The binding site on this HxlR family transcriptional regulator from Actinomycetes poses a mixed chemical problem. Tryptophan and leucine side chains form a greasy surface, while glutamates, aspartates and a lysine lie close by. A binder has to cover the first without stranding the charges of the second.

The target sequence: MTRSRAQDPDVCGVTAAIAVIDGKWKTALLWVLESGPHRPGELRRQLPGLSEKVLTQTLREMEGDGLVHREVYDVRPLKTEYSLTPFGRDLSEALAPLSDWGHRRLERLAAAS

The starting design, a 78-residue minibinder: SAQDERRARLLRFLVQLAGFRLAREARRRRFSRGEVDSYRGRLERLGRELAATPPSDTVAIARIAGEVFATTFEIQPD

Predicted complex (target, then binder):
């Protein structure tokens, strides 16, 4: 359940899930952030080819979808980290069983042939 | 660990998703049969490699993930 998105009739969980599946970097970022909070540079290091501009845009979209949280720490130098919200983690967990379902279908097809 | 298991399962989904994107992008960008076969072969190899990799081998999982991401970017560049 998203806090801000659950109150907006034009936005629903299905729409957020479709946006993640449809966006190539959103799914990659979801996977990376599953392991914990990351600084932007750490995200770029794990995702070769991801420009700073595209990373920033994508993270802002995911923040707006309620999937990631941006934390700015008042330390020197200033530190920004991104992490999954509870909703983002729930989506990540919901996506994993789809692979299992697809795998079982392939096993059934192989057995039938 | 539970986290390792979840990350491995999600990566398996991402390999399948890359295959779906290949089918869609091949139509849109009119990939040659050779290009489709090359990308499909790469994704199939990565899927087999992932299935053979213990989730606790986080270094190997991360390497496979990097190749999946790189392949996805090649199929659908910015």
């Amino acid at each position: 359940m998203t806090r801000s998105r659950a109150q907006d009739p034009d936005v629903c969980g299905v729409t957020a899930a479709i946006a993640v599946i449809d966006g190539k970097w959103k799914t990659a970022l979801l996977w990376v952030l599953e392991s914990g909070p990351h600084r932007p540079g750490e995200l770029r290091r794990q995702l070769p080819g991801l420009s700073e501009k595209v990373l920033t845009q994508t993270l802002r979209e995911m923040e707006g979808d309620g999937l990631v949280h941006r934390e700015v720490y008042d330390v020197r130098p200033l530190k920004t980290e991104y992490s999954l919200t509870p909703f983002g983690r729930d989506l990540s967990e919901a996506l994993a069983p789809l692979s299992d379902w697809g795998h079982r279908r392939l096993e059934r097809l192989a057995a039938a042939s | 660990s539970a986290q390792d298991e979840r990350r491995a399962r999600l990566l398996r989904f991402l390999v399948q998703l890359a295959g779906f994107r290949l089918a869609r992008e091949a139509r849109r960008r009119r990939f040659s049969r050779g290009e489709v076969d090359s990308y499909r072969g790469r994704l199939e190899r990565l899927g087999r490699e992932l299935a053979a990799t213990p989730p606790s081998d986080t270094v190997a999982i991360a390497r496979i993930a990097g190749e999946v991401f790189a392949t996805t970017f090649e199929i659908q560049p910015d």

The starting binder laid its first helix along the site, with its third helix and terminal loop supplying the other contacts. Each variant was made from the current lead, the best design up to that point. All structures and binding effects here were computed, not measured.

## Variant 1: R7W

R7W ranked far worse than the starting design. In the binder's first helix, R7 had rested against target W31, E34 and S35 and hydrogen bonded with W31. The variant had no reliable bound model, but a rigid indole is probably a poor substitute for a flexible, positively charged chain beside a glutamate.

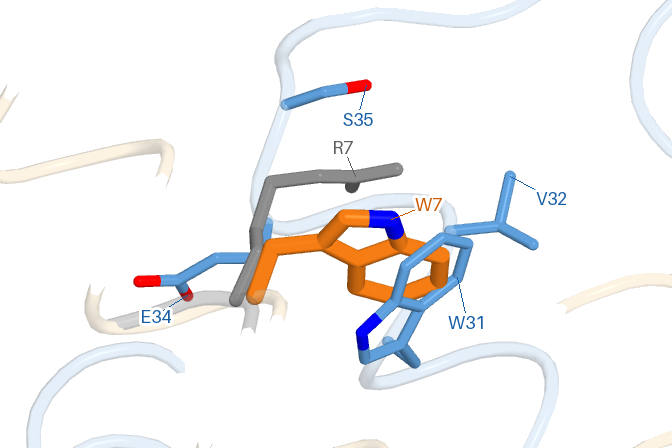
R7W overlaid on the earlier pose, with the old side chain gray, the new one orange, and target W31, V32, E34 and S35 blue. Throughout, dashed lines are the polar contacts of just the one model drawn; the text counts only contacts that most of the models share.

## Variant 2: F13E and P77E

Together, F13E and P77E were predicted to impair binding severely. Binder F13 had covered target L95, L98 and S99 from the first helix, whereas P77, in the terminal loop, only grazed target K24. The new contacts were uncertain. Putting a carboxylate against leucines seems the likelier cause, though neither mutation was tested alone.

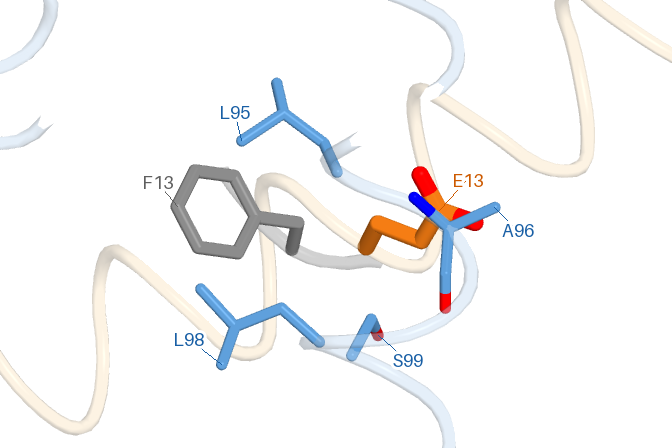
F13E beside target L95, A96, L98 and S99.

## Variant 3: R6Y

R6Y gave a much poorer predicted binder. Early in the first helix, R6 had formed a salt bridge with target E34 and touched E93, despite the like charge of target R89 nearby. The tyrosine could not be placed with confidence, and losing a positive charge between glutamates plausibly explains the drop.

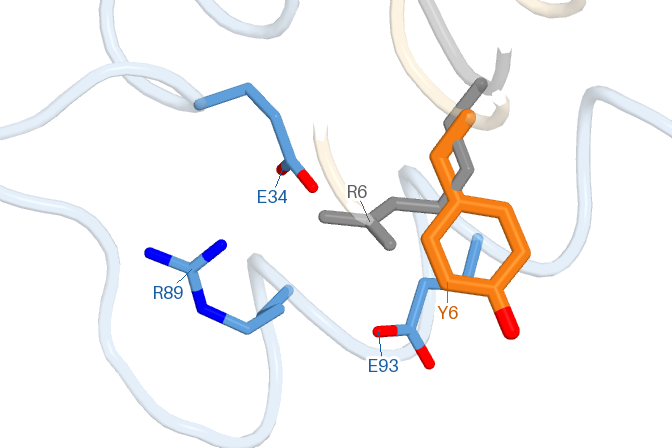
R6Y among target E34, R89 and E93.

## Variant 4: R7K

R7K left the ranking essentially unchanged, and the starting design remained the current lead. Lysine kept the backbone hydrogen bond to target W31 and the contacts with W31 and E34, trading arginine's bond to the W31 backbone for one to S35. Binder Q3 also reached target E34, and binder L10 reached target L30. A long, positive side chain appeared to matter more than the exact hydrogen bonds.

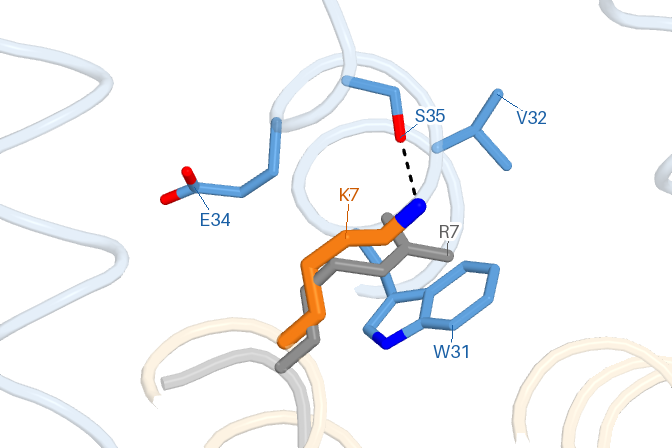
R7K next to target W31, V32, E34 and S35.

## Variant 5: R7K and L11Y

Combining R7K with L11Y ranked far worse and left the binding geometry unresolved. Since R7K alone was neutral, suspicion falls on L11Y. This first-helix leucine had leaned on target W31, where a larger, more polar ring may not have fitted.

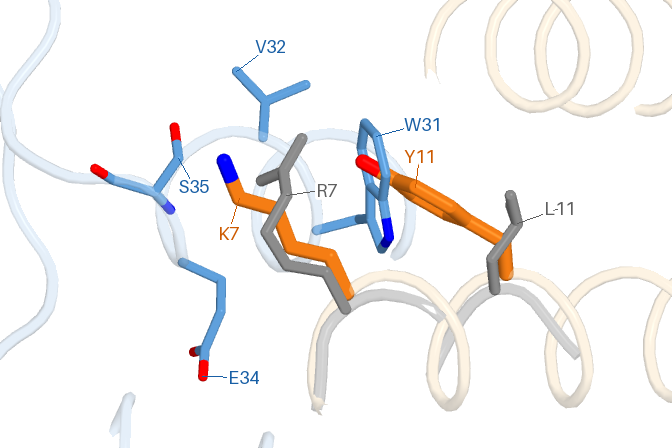
R7K and L11Y superimposed on the earlier pose, near target W31, V32, E34 and S35.

## Variant 6: R9I and L17P

Predicted binding fell sharply with R9I and L17P. Binder R9 had touched target A96 and formed a salt bridge with D100, while binder L17 met target T27. Isoleucine removes the charge, and proline tends to break a helix, here the binder's first. With no trustworthy new complex, either could be responsible.

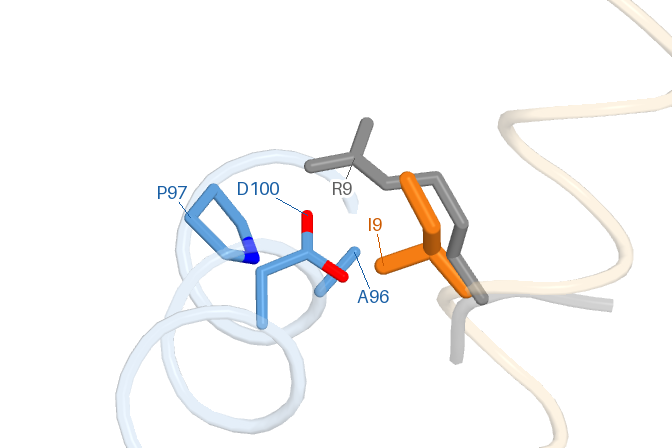
R9I laid onto the earlier pose beside target A96, P97 and D100.

## Variant 7: A65R

A65R ranked far below the current lead. The alanine's methyl group, on the binder's third helix, had sat directly against target W31. Where the arginine would go was unclear, but such close packing probably left little room for a long, charged chain.

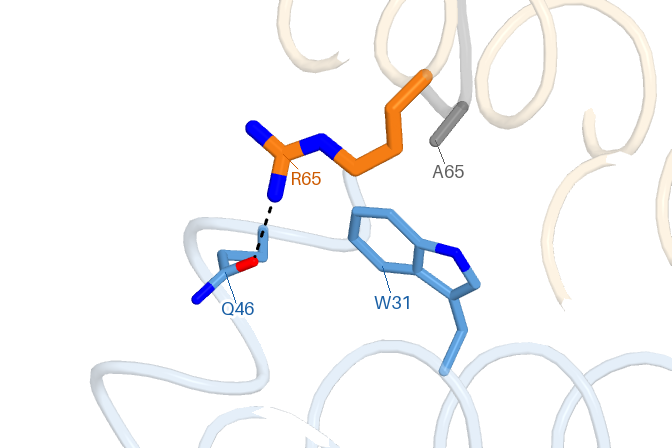
A65R with target W31 and Q46.

## Variant 8: F69R

The F69R variant was a far poorer predicted binder. From the third helix, F69 had nestled against target A28, W31 and L47. No convincing arrangement emerged for arginine, whose charge would presumably be costly to bury among those nonpolar groups.

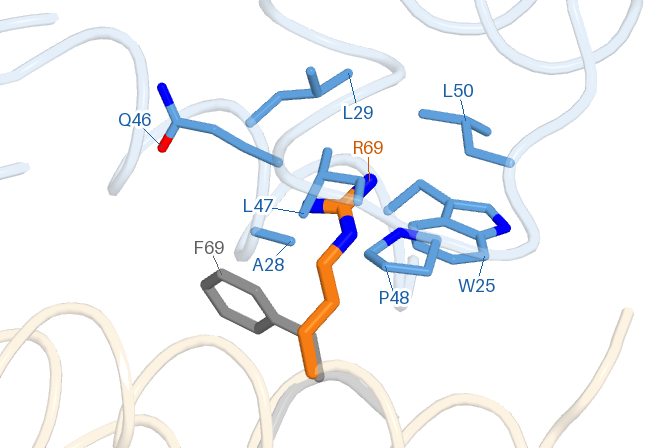
F69R overlaid on the earlier pose, with target residues including W25, A28 and L47.

## Variant 9: R7H

R7H was predicted to weaken binding greatly. The contacts of binder R7 with target W31, E34 and S35 gave way to an uncertain interface. Histidine is shorter than arginine or lysine and mostly neutral, so it likely lacked both the reach and the charge.

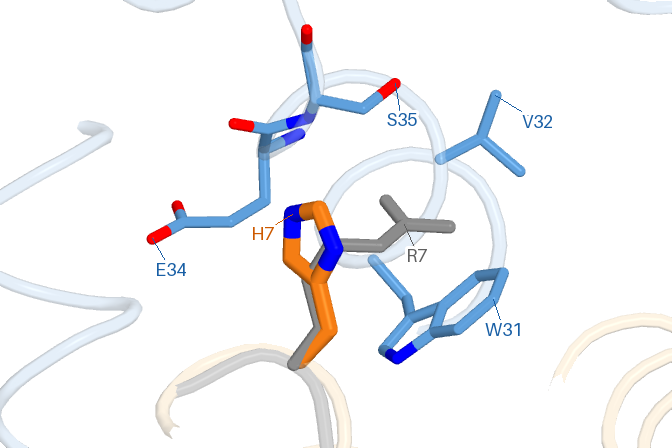
R7H placed on the earlier pose next to target W31, V32, E34 and S35.

## Variant 10: I61F

I61F ranked worse than the current lead. Binder I61 was another third-helix contact for target W31, and the model could not settle on a position for its replacement. Phenylalanine is also hydrophobic, which suggests that the difficulty was size or shape.

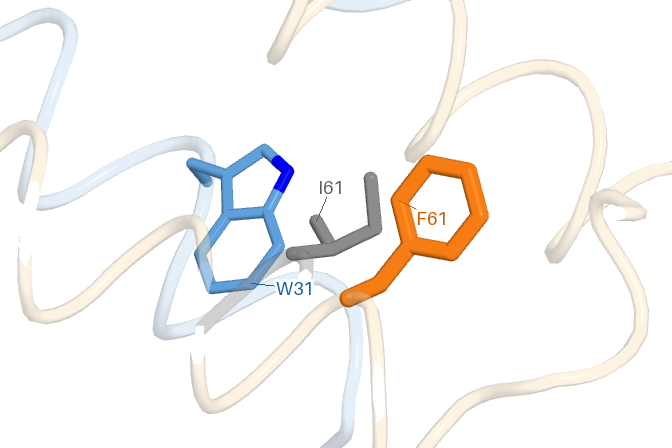
I61F alongside target W31.

## Variant 11: R9F and Q16F

The pair R9F and Q16F made a poorer predicted binder. Both removed polar groups from the first helix: R9 had paired with target D100, and Q16 had hydrogen bonded to target S99. Phenylalanine side chains can do neither, and the modelled complex was too doubtful to show what they did instead.

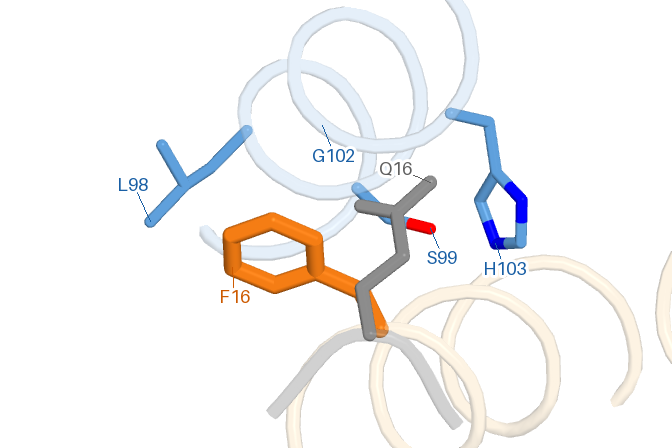
Q16F near target L98, S99, G102 and H103.

## Variant 12: R9F

On its own, R9F ranked far worse than the current lead. Losing the salt bridge to target D100 is a reasonable explanation, although the new geometry was undetermined. The drop exceeded that of the previous variant, so Q16F may have offset some of the harm, for reasons the contacts did not reveal.

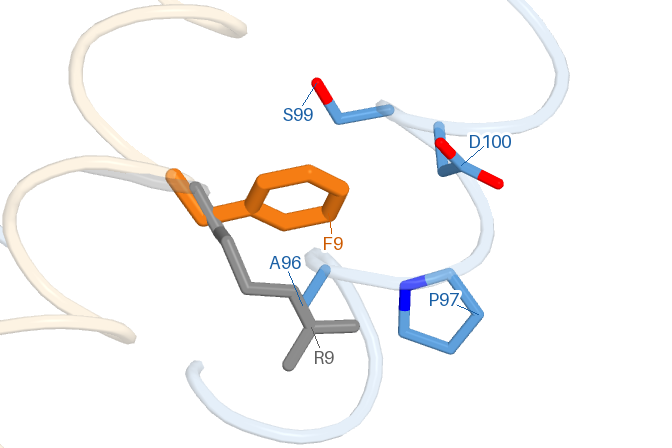
R9F beside target A96, P97, S99 and D100.

## Variant 13: Q76V

Q76V ranked far better and became the current lead. In the binder's terminal loop, valine lay against target K24 and made a backbone hydrogen bond to it, just as glutamine had. Binder F73 gained its own backbone bond to K24 and binder Q3 met target S35, while binder R21 lost contact with K24.

The contacts at position 76 do not explain so large a gain. One possibility is that valine, which branches close to the backbone, steadied the loop around the target lysine.

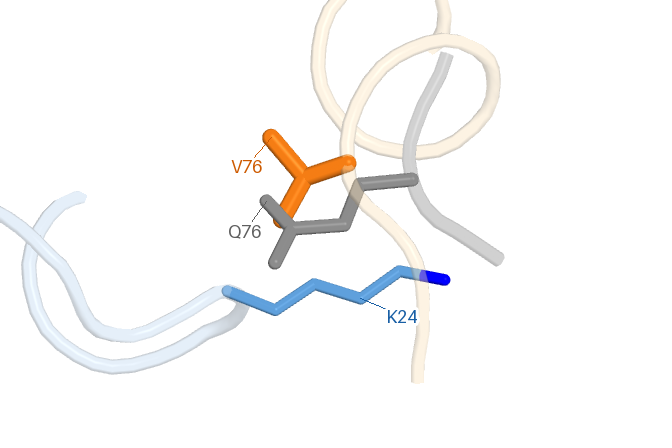
Q76V next to target K24.

## Variant 14: Q16R

Added to the design carrying Q76V, Q16R was predicted to impair binding heavily. Binder Q16 now only brushed target S99, so lost contacts hardly account for this, and the variant had no dependable bound structure. Another positive charge on an arginine-rich helix may have been unfavorable.

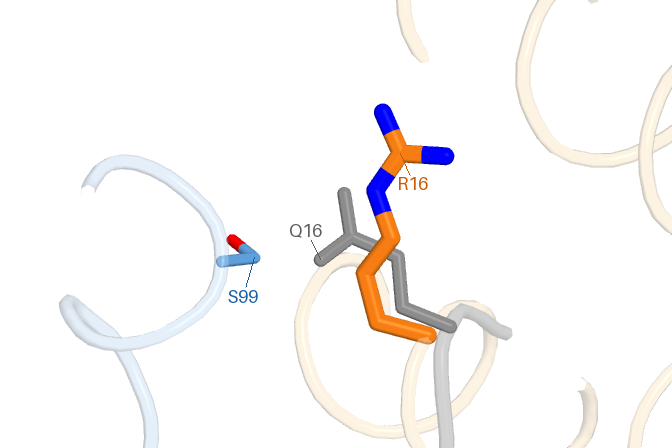
Q16R with target S99.

## Variant 15: R7S and A65Y

R7S with A65Y ranked much worse. Serine lacks the length and charge that binder R7 had brought to target W31, E34 and S35, and tyrosine adds bulk where binder A65 had met W31. Either could have caused the loss, and the poorly defined complex did not separate them.

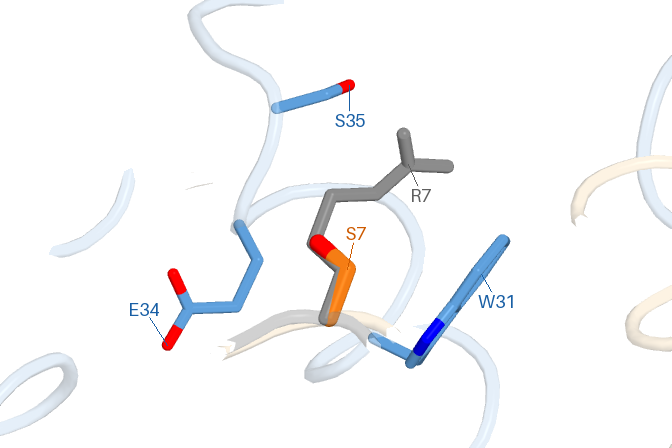
R7S superimposed on the earlier pose with target W31, E34 and S35.

## Variant 16: R7F and Q16R

The variant carrying R7F and Q16R was a much poorer predicted binder. It put a neutral ring in place of the arginine beside target W31 and E34, added a charge near target S99, and could not be reliably positioned. Q16R had already caused a large drop alone, so this says little about R7F.

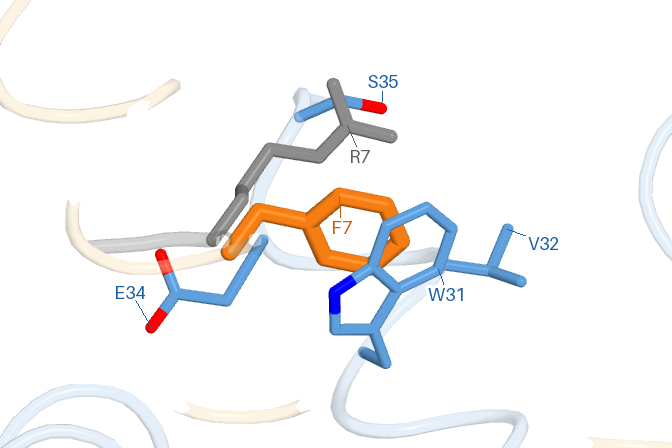
R7F laid onto the earlier pose near target W31, V32, E34 and S35.

## Variant 17: R7M

R7M ranked far behind the current lead. Methionine is long and flexible, and might in principle lie along target W31 as arginine did, yet no secure placement resulted. Set beside the tolerated lysine, this suggests that binder position 7 needed a charged, hydrogen-bonding tip as well as length.

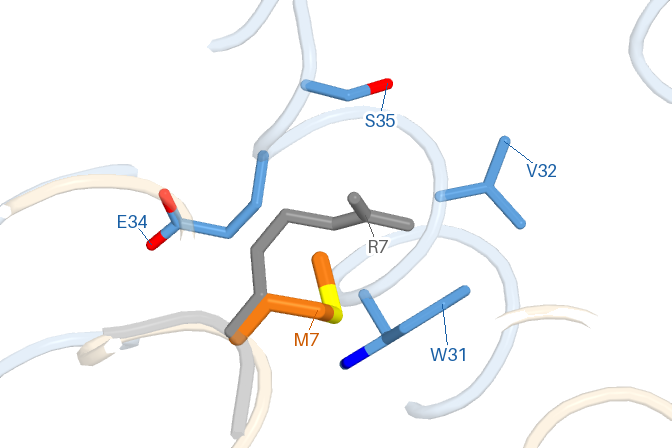
R7M overlaid on the earlier pose beside target W31, V32, E34 and S35.

## Variant 18: L14I and F73A

L14I and F73A together were predicted to improve binding, and both joined Q76V in the current lead. In the first helix, I14 kept leucine's contacts with target T27 and W31. In the third, A73 retained the backbone hydrogen bond to target K24 and the contact with W25, but gave up the ring's packing against K24, A28 and L47.

Elsewhere, binder R12 gained a salt bridge with target D100, binder R7 regained its bond to the W31 backbone, and binder L11 no longer touched W31. The helices may have settled into a better fit, but neither mutation can be credited alone.

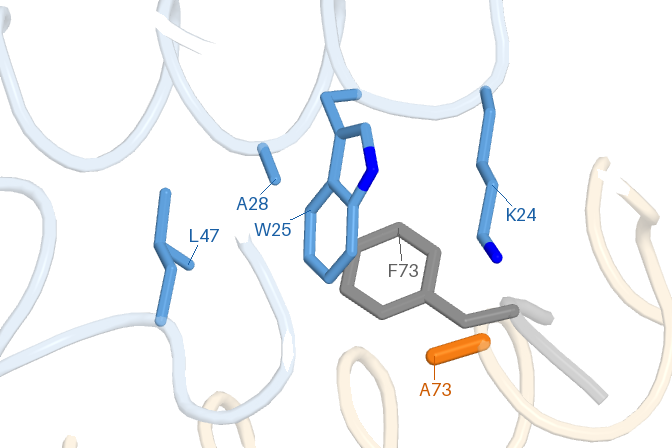
F73A among target K24, W25, A28 and L47.

## Variant 19: L10Y and R12H

L10Y plus R12H ranked far worse and was not kept. In the first helix, L10 had fitted against target L30, W31 and L95. Tyrosine kept those contacts, extended to target T27, E34 and S92, and hydrogen bonded to the T27 backbone. Binder H12 lost arginine's salt bridge to target D100 and only skimmed S99.

Binder R7 gained a salt bridge with target E34 and binder L11 returned to W31, but binder R7, R9 and Q16 lost their packing against target S35, A96 and S99, respectively. The tyrosine may have levered the helix away, or the lost charge may have mattered more.

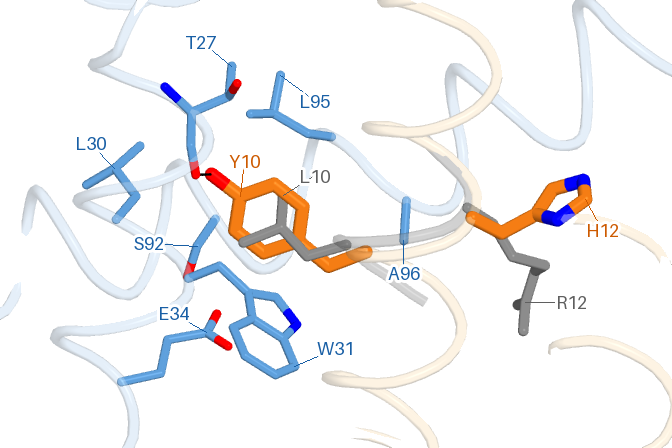
L10Y and R12H with target residues including T27, L30, W31, E34 and L95.

## The final design

The best design was variant 18, carrying L14I, F73A and Q76V. It ranked far better than the start, and its interface was predicted with confidence.

Its sequence: SAQDERRARLLRFIVQLAGFRLAREARRRRFSRGEVDSYRGRLERLGRELAATPPSDTVAIARIAGEVFATTAEIVPD

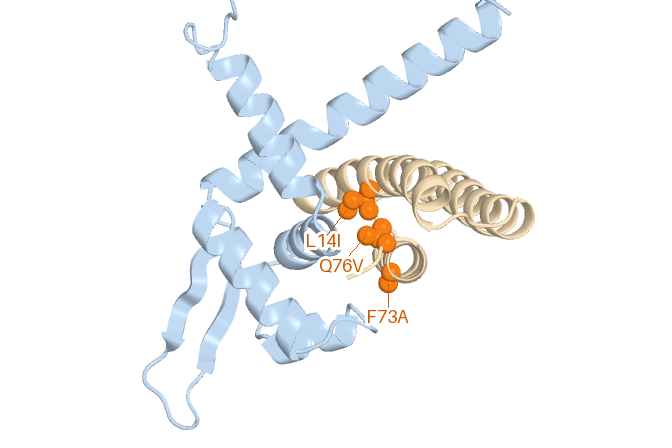
The final complex, with the target pale blue, the binder pale orange and the side chains that differ from the start as orange spheres.

## What this target wants

The predictions favored a close nonpolar fit around target W31, supplied by binder L10, I14, I61, A65 and F69, with binder F13 covering the patch at target L95 and L98. Every variant that put a charge or a larger side chain at one of these positions ranked worse, though some carried a second mutation.

Around that core, they favored positive side chains near the target's acids. Binder R6 paired with E34 and E93, binder R24 with D22, and binder R9 or R12 with D100. Binder position 7 accepted arginine or lysine, but not tryptophan, histidine or methionine. Target K24 was best held by backbone hydrogen bonds from binder positions 73 and 76 and a salt bridge from D78, with valine preferred to glutamine at 76 and alanine sufficient at 73 alongside I14.

By these predictions, a designer should avoid crowding target W31, burying charges against the nonpolar patches, stripping the positive charge from binder positions 6, 7 and 9, adding arginine at 16, or risking a proline in the first helix.